# Mutating a nanobody against a helix-turn-helix regulator

The starting design was a nanobody (VHH) set against a helix-turn-helix transcriptional regulator from Enterobacteriaceae, possibly a single domain of it.

Target: MILDAQVNNDELLDRICQVYGFTQKIQLARHFNIAASSLQNRYTRGTVSYDFAVQCALETGASLLWLLTGQGSQYDSKPSPT

Starting nanobody: EVQLVESGGGVVQPGGSLRLSCAASGFTDRNPFMYWYRQAAGIERELIASIPDDGSTRYVDSVKGRFTISRDNSENTMYLQMNSLRAEDTGLYYCTAIAPYDSKTGSHLSFYWGQGTLVTVSS

Here is the predicted structure of the unmutated complex.
């Protein structure tokens, strides 16, 4: 099965903050053990942060599809009718 | 065309072992990130293991020490070795892949998944 989606890395990182309950970007940098400047570079460059998305999904049960694309439910649930 | 085909599911006793396989085809000049999901009846689908193209592995806490994900690049096949199986491991196991593809924007992803292979752990 295939799903093609556009990914905006700023929105991806914001959704990750939403899942963890972080209100400040420094909390995200601390969680992933990176410097604040490295996190800012991810926002500036727009390179898709797959590593953060996968780790968030593994730690929290958040939907990897939703984290990456904003589509579907924020958490994986019983099989969706889609 | 990209295809992911899971195999290796079956019925085992608690404490037993199974090895799942996922044969991937159609990934021309792309190195997808590959994952295993599982889903038990009435429970949310759960990402359980990942192996990106660099071979570093990650696991959900509930399977750490019991499951091992691996990848054979020469056969384009991913494996999940499952040891010390428990009744709560029962479910449908899906092979999944995420591959970026180049577009003018450069930010597109394709998500792929198979039909799943059933694992039943019961005495």
């Amino acid at each position: 099965m295939i799903l093609d989606a556009q990914v905006n890395n700023d929105e991806l990182l914001d959704r990750i903050c939403q899942v963890y309950g972080f209100t400040q970007k420094i909390q995200l940098a601390r969680h992933f053990n990176i410097a604040a400047s490295s996190l800012q570079n991810r926002y500036t460059r727009g390179t898709v942060s797959y590593d953060f998305a996968v780790q968030c999904a593994l730690e929290t049960g958040a939907s990897l599809l939703w984290l990456l694309t904003g589509q579907g439910s924020q958490y994986d649930s019983k099989p969706s009718p889609t | 065309e990209v295809q992911l085909v899971e195999s290796g599911g079956g019925v085992v006793q608690p404490g037993g072992s199974l090895r799942l396989s996922c044969a991937a085809s159609g990934f021309t000049d792309r190195n997808p990130f590959m994952y295993w999901y599982r889903q038990a009846a009435g429970i949310e689908r759960e990402l359980i293991a990942s192996i990106p193209d660099d071979g570093s592995t990650r696991y959900v806490d509930s399977v750490k020490g019991r499951f091992t994900i691996s990848r054979d690049n020469s056969e384009n096949t991913m494996y999940l070795q499952m040891n010390s199986l428990r009744a709560e491991d029962t479910g449908l196991y899906y092979c999944t892949a995420i591959a970026p593809y180049d577009s003018k924007t450069g930010s597109h992803l394709s998500f792929y998944w198979g039909q799943g292979t059933l694992v039943t752990v019961s005495s």

Numbering is sequential along each chain and follows no antibody scheme. The nanobody's CDR3 loop lay along the target's N-terminal strand, where S107, L109, F111 and framework residue W113 made backbone hydrogen bonds to target V7, A5, L3 and M1, respectively. Nanobody F33, Y35, L47, R58 and I98 met the target's helices.

Each round mutated the working design, the best found so far. All structures were computed, as was every judgment that binding rose, fell or held steady; nothing was measured.

## Round 1: I98F/P100F

In CDR3, I98 rested on target L64 and P100 grazed target Y50. Predicted binding was about the same with two phenylalanines, and neither was kept. Both rings reached Y50, and F98 also met target L68, but nanobody L109 lost Y50, suggesting that contacts were merely traded.

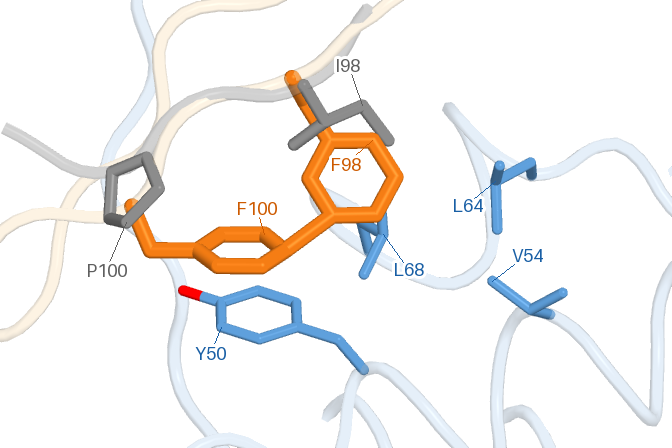
I98F/P100F near target Y50, V54, L64 and L68, with old side chains gray, new ones orange and target residues blue. Each close-up shows one of several predicted models, with close polar atoms joined by dashes; the text goes by what most predictions agree on, which may be fewer bonds.

## Round 2: H108Y/F111V

H108 touched target Q6, while the F111 ring lay against target L65 and L68. The modelled interface deteriorated, and the pair was dropped. No reliable pose emerged, so the loss of hydrophobic bulk is only a possible contributor.

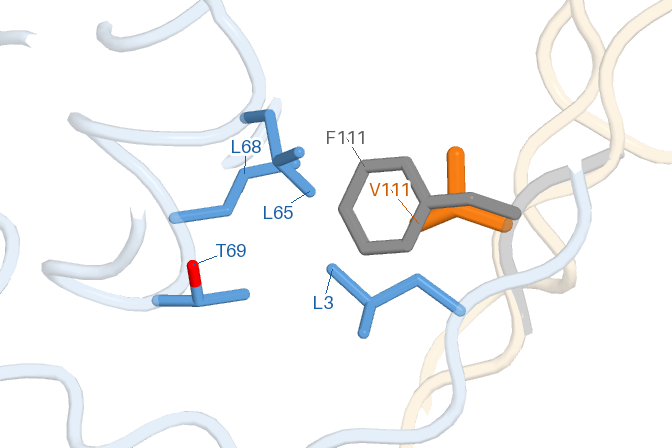
F111V beside target L3, L65, L68 and T69.

## Round 3: S50E/Y112V

S50 in CDR2 skirted target V54 and L58, and Y112 in CDR3 covered target I2. These mutations were expected to hurt and were discarded. The nanobody could not be placed with confidence; perhaps a larger, charged residue suited the hydrophobic helix face poorly.

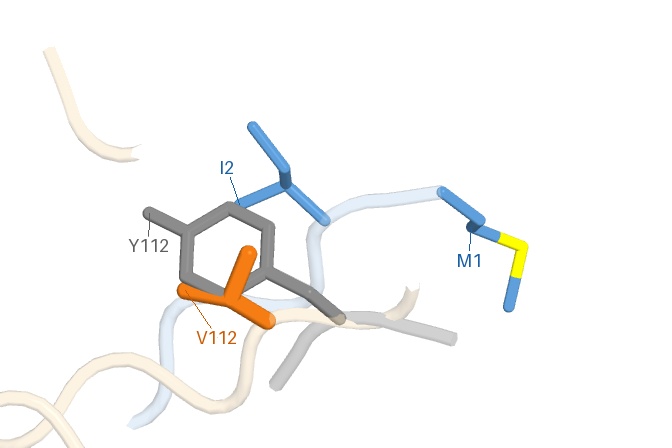
Y112V beside target M1 and I2.

## Round 4: S107L/L109Y

S107 paired with the backbone of target V7, and the L109 side chain sat among target V7, Y50 and L68. Predicted binding changed little, so the working design stood. Y109 exchanged L68 for target V48, and L107 lost the backbone bond. New hydrogen bonds from nanobody Y101 and T105 to target D4 and Q6 may have compensated.

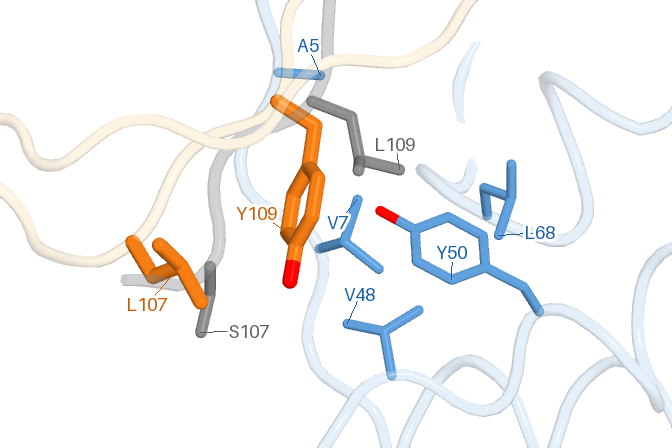
S107L/L109Y among target A5, V7, V48, Y50 and L68.

## Round 5: S107M/F111E

S107 and F111 held the target backbone at V7 and L3. Replacing them was expected to be roughly neutral, and neither mutation was retained. The pose shifted and both bonds vanished, as did that from L109 to target A5. Nanobody F33 gained target L3, V54 and L64, possibly offsetting the losses.

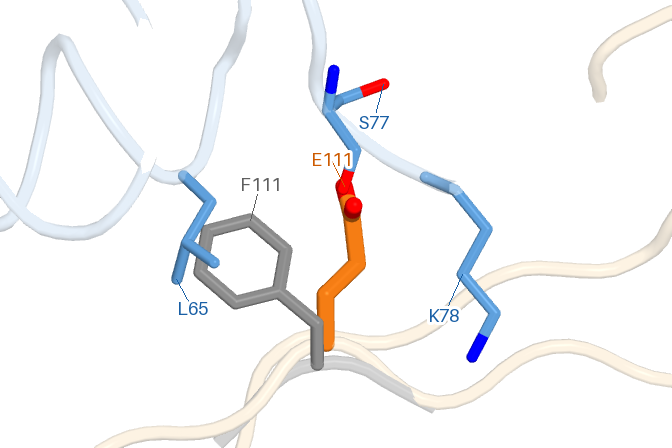
F111E near target L65, S77 and K78, with the old binder laid onto the new pose.

## Round 6: F33Y/R58I

F33 in CDR1 touched target Y50; R58 in CDR2 hydrogen-bonded to target Q55 and leaned on target L58. The modelled interface was about as good as before, and the pair was set aside. Both packing contacts survived, suggesting that the lost Q55 bond contributed little.

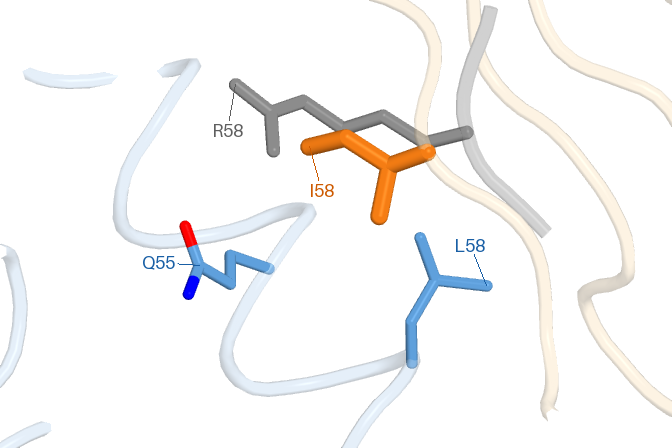
R58I beside target Q55 and L58.

## Round 7: R58K/H108R

R58 again started against target Q55 and L58, and H108 against target Q6. Predicted binding was stronger, and this became the working design. K58 retained only the L58 contact, while R108 kept Q6 and added a salt bridge to target D4. Arginine's reach and charge plausibly helped, although neither mutation was tested alone.

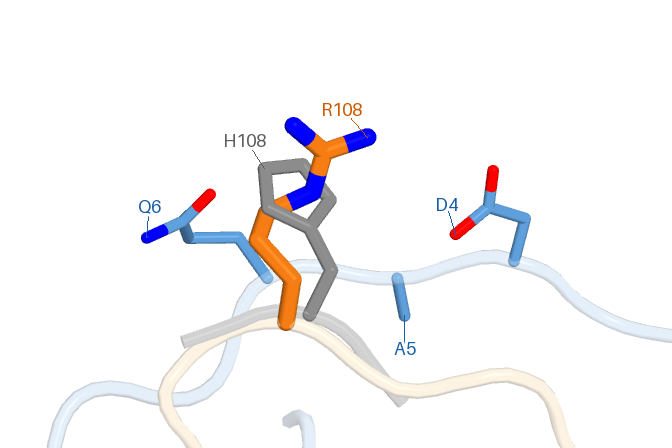
H108R beside target D4, A5 and Q6.

## Round 8: S107E/R108N

S107 bonded to target V7, and R108 paired with target D4. The mutations left predicted binding about level and were not adopted. N108 gave up the salt bridge but touched target A5 and Q6. E107 kept the backbone bond, met target V48 and hydrogen-bonded to target Y50, which may have balanced the loss.

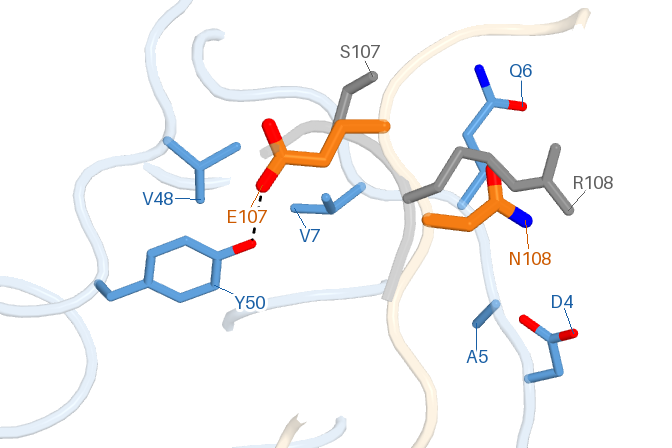
S107E/R108N among target D4, A5, Q6, V7, V48 and Y50.

## Round 9: I98D/R108K

I98 lay against target L64, and R108 engaged target D4 and Q6. The modelled interface deteriorated sharply, and the pair was rejected. No dependable pose showed why. Since lysine preserves the positive charge, the cost of placing aspartate beside a leucine seemed the likelier cause.

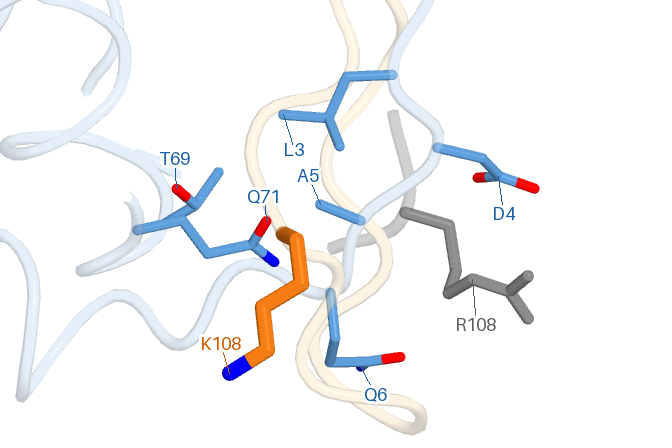
R108K laid onto the earlier pose, near target D4, A5 and Q6.

## Round 10: K58M/L109I

K58 touched target L58, and L109 nestled among target V7, Y50 and L68. The modelled interface improved, so both mutations were carried forward. M58 added target Q55 and I109 added target T69, with the old contacts intact. Either nonpolar side chain may have fitted more closely.

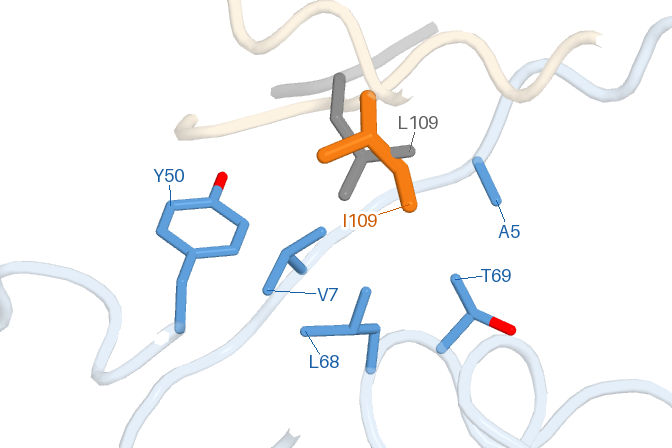
L109I among target A5, V7, Y50, L68 and T69.

## Round 11: S107N/R108Y

S107 still bonded to target V7, while R108 now engaged target D4, A5 and Q6. The pair was expected to make little difference and was not kept. Y108 lost the salt bridge and a hydrogen bond to Q6, perhaps offset by N107 reaching target V48.

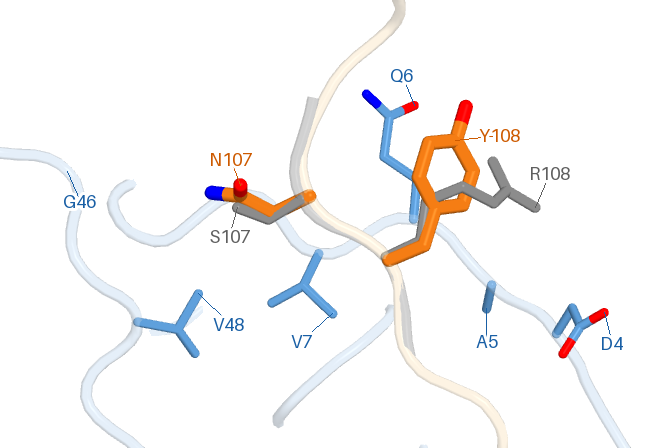
S107N/R108Y near target D4, A5, Q6, V7 and V48.

## Round 12: G106V/S107N

G106 brushed target Q6, next to the bond between S107 and target V7. Predicted binding was weaker, and the working design stood. N107 gained a hydrogen bond to Q6, but nanobody P100, Y101 and T105 lost interactions with target Y50, D4 and Q6. Valine may have distorted a loop that relied on glycine's flexibility.

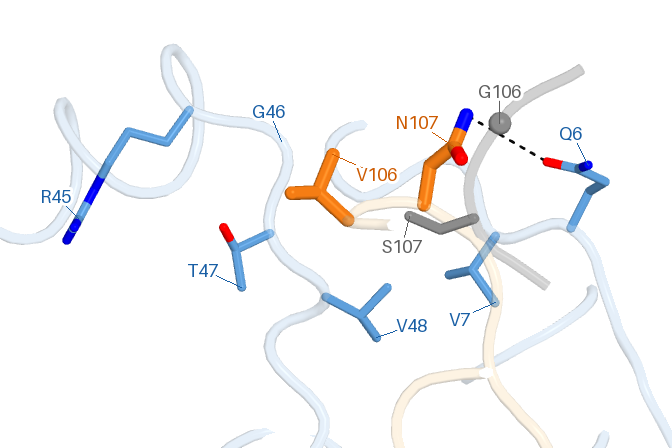
G106V/S107N near target Q6, V7, T47 and V48.

## Round 13: Y101Q/I109L

Y101 lay against target D4 and hydrogen-bonded to it; I109 touched target V7, Y50, L68 and T69. The combination was expected to hurt and was dropped. Q101 made no lasting contact, L109 lost L68 and T69, and nanobody T105 lost its bond to target Q6. Either mutation could have loosened CDR3.

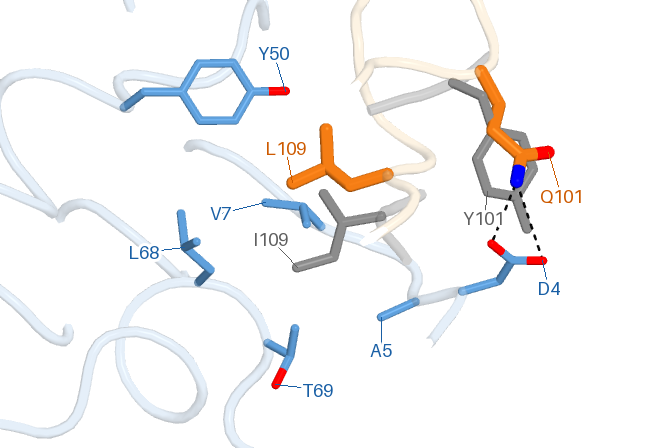
Y101Q/I109L near target D4, V7, Y50, L68 and T69.

## Round 14: I98S/S107N

I98 rested on target L64, and S107 paired with target V7. Predicted binding was stronger, and both mutations entered the working design. N107 kept the backbone bond and added target V48. However, S98 had no stable partner, and nanobody Y35 and I109 lost some packing, so the contacts did not readily explain the gain.

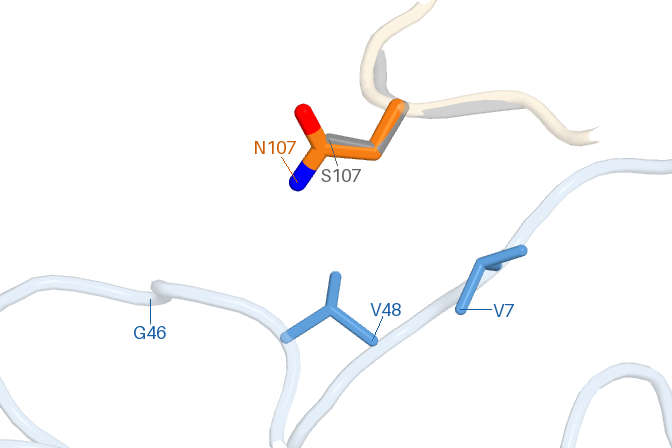
S107N beside target V7, G46 and V48.

## Round 15: P52L/P100K

P52 in CDR2 had no consistent partner, whereas P100 touched target Y50. With both prolines replaced, the modelled interface improved, and the pair was kept. L52 reached target D51 and K100 stayed on Y50; nanobody L47 gained target A57, while M58 lost target L58. Longer side chains or a freer backbone may have helped.

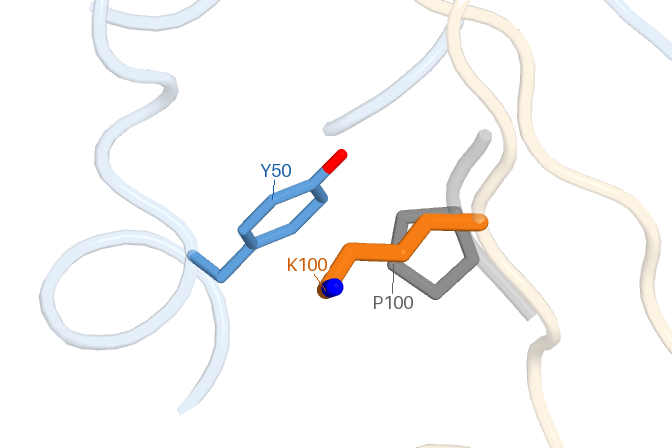
P100K beside target Y50.

## Round 16: S50Y/S110W

Nanobody S50 lay just within reach of target V54 and L58, and S110 sat against target M1 and D4. Predicted binding was much weaker, and the variant was discarded. It had no trustworthy pose, but either aromatic side chain could have crowded the interface.

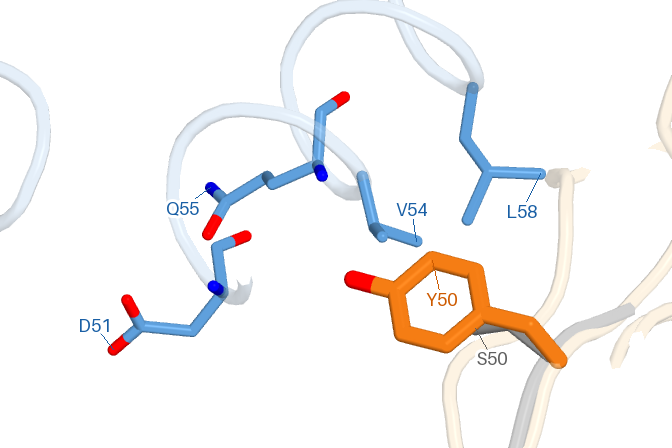
Nanobody S50Y laid onto the earlier pose, near target D51, V54, Q55 and L58.

## Round 17: S50L/S110Y

The same serines, facing the target's helix and strand respectively, became leucine and tyrosine. This was expected to hurt badly and was also rejected. Placement was again uncertain. At least one site probably needed a small residue, though the paired mutations could not show which.

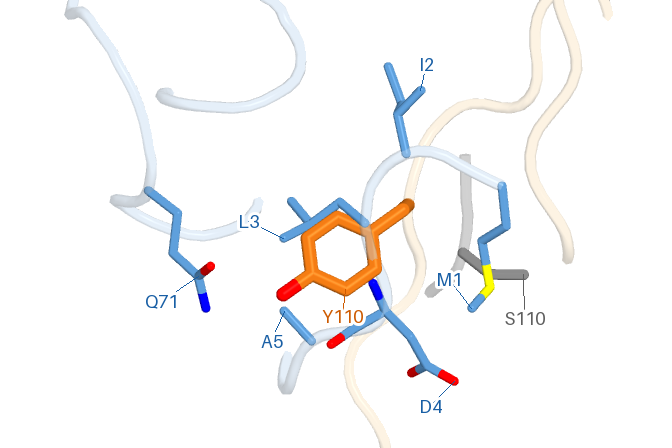
S110Y laid onto the earlier pose, near target M1, I2, L3 and D4.

## Round 18: Y59S/I109V

Y59 in CDR2 grazed target L58, and I109 touched target V7 and Y50. The modelled interface deteriorated, leaving the working design unchanged. The shorter V109 kept its backbone bond to target A5 but lost Y50. That loss, or removal of the Y59 ring, may have outweighed new nanobody contacts with target V54 and L58.

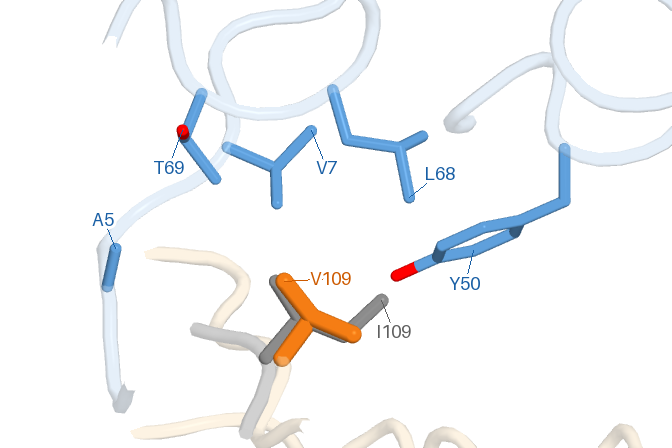
I109V among target A5, V7, Y50, L68 and T69.

## The final design: P52L/R58M/I98S/P100K/S107N/H108R/L109I

The best design came from round 15 and included the changes kept in rounds 7, 10 and 14. Its predicted binding was far stronger than the starting design's, and its interface was modelled with moderate confidence.

Final nanobody: EVQLVESGGGVVQPGGSLRLSCAASGFTDRNPFMYWYRQAAGIERELIASILDDGSTMYVDSVKGRFTISRDNSENTMYLQMNSLRAEDTGLYYCTASAKYDSKTGNRISFYWGQGTLVTVSS

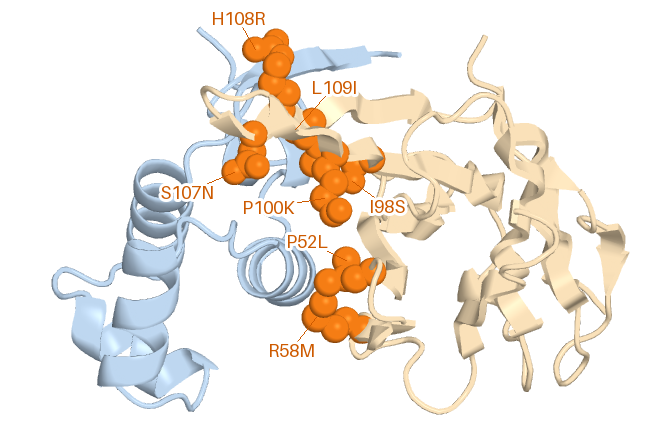
The final complex, with the target pale blue, the nanobody pale orange and mutated side chains as orange spheres.

## What the target wants from a binder

The predictions favored a CDR3 paired with the target's N-terminal strand through the backbones of positions 107, 109 and 111. Its preferred side chains were asparagine at 107 against target V48, isoleucine at 109 against target V7 and Y50, and phenylalanine at 111 on the target's helical leucines. Nanobody Y101 and R108 supplied polar partners for target D4, although some variants replaced R108 or F111 without a net predicted cost.

On the helices, the models favored nonpolar reach from nanobody L52 and M58, with F33 and K100 against target Y50. They disfavored enlarging S50 and S110 together, and combinations that put aspartate at 98, replaced G106 or Y101, or shortened 109 or 112 to valine. Because mutations always came in pairs, each single-position preference remains an inference.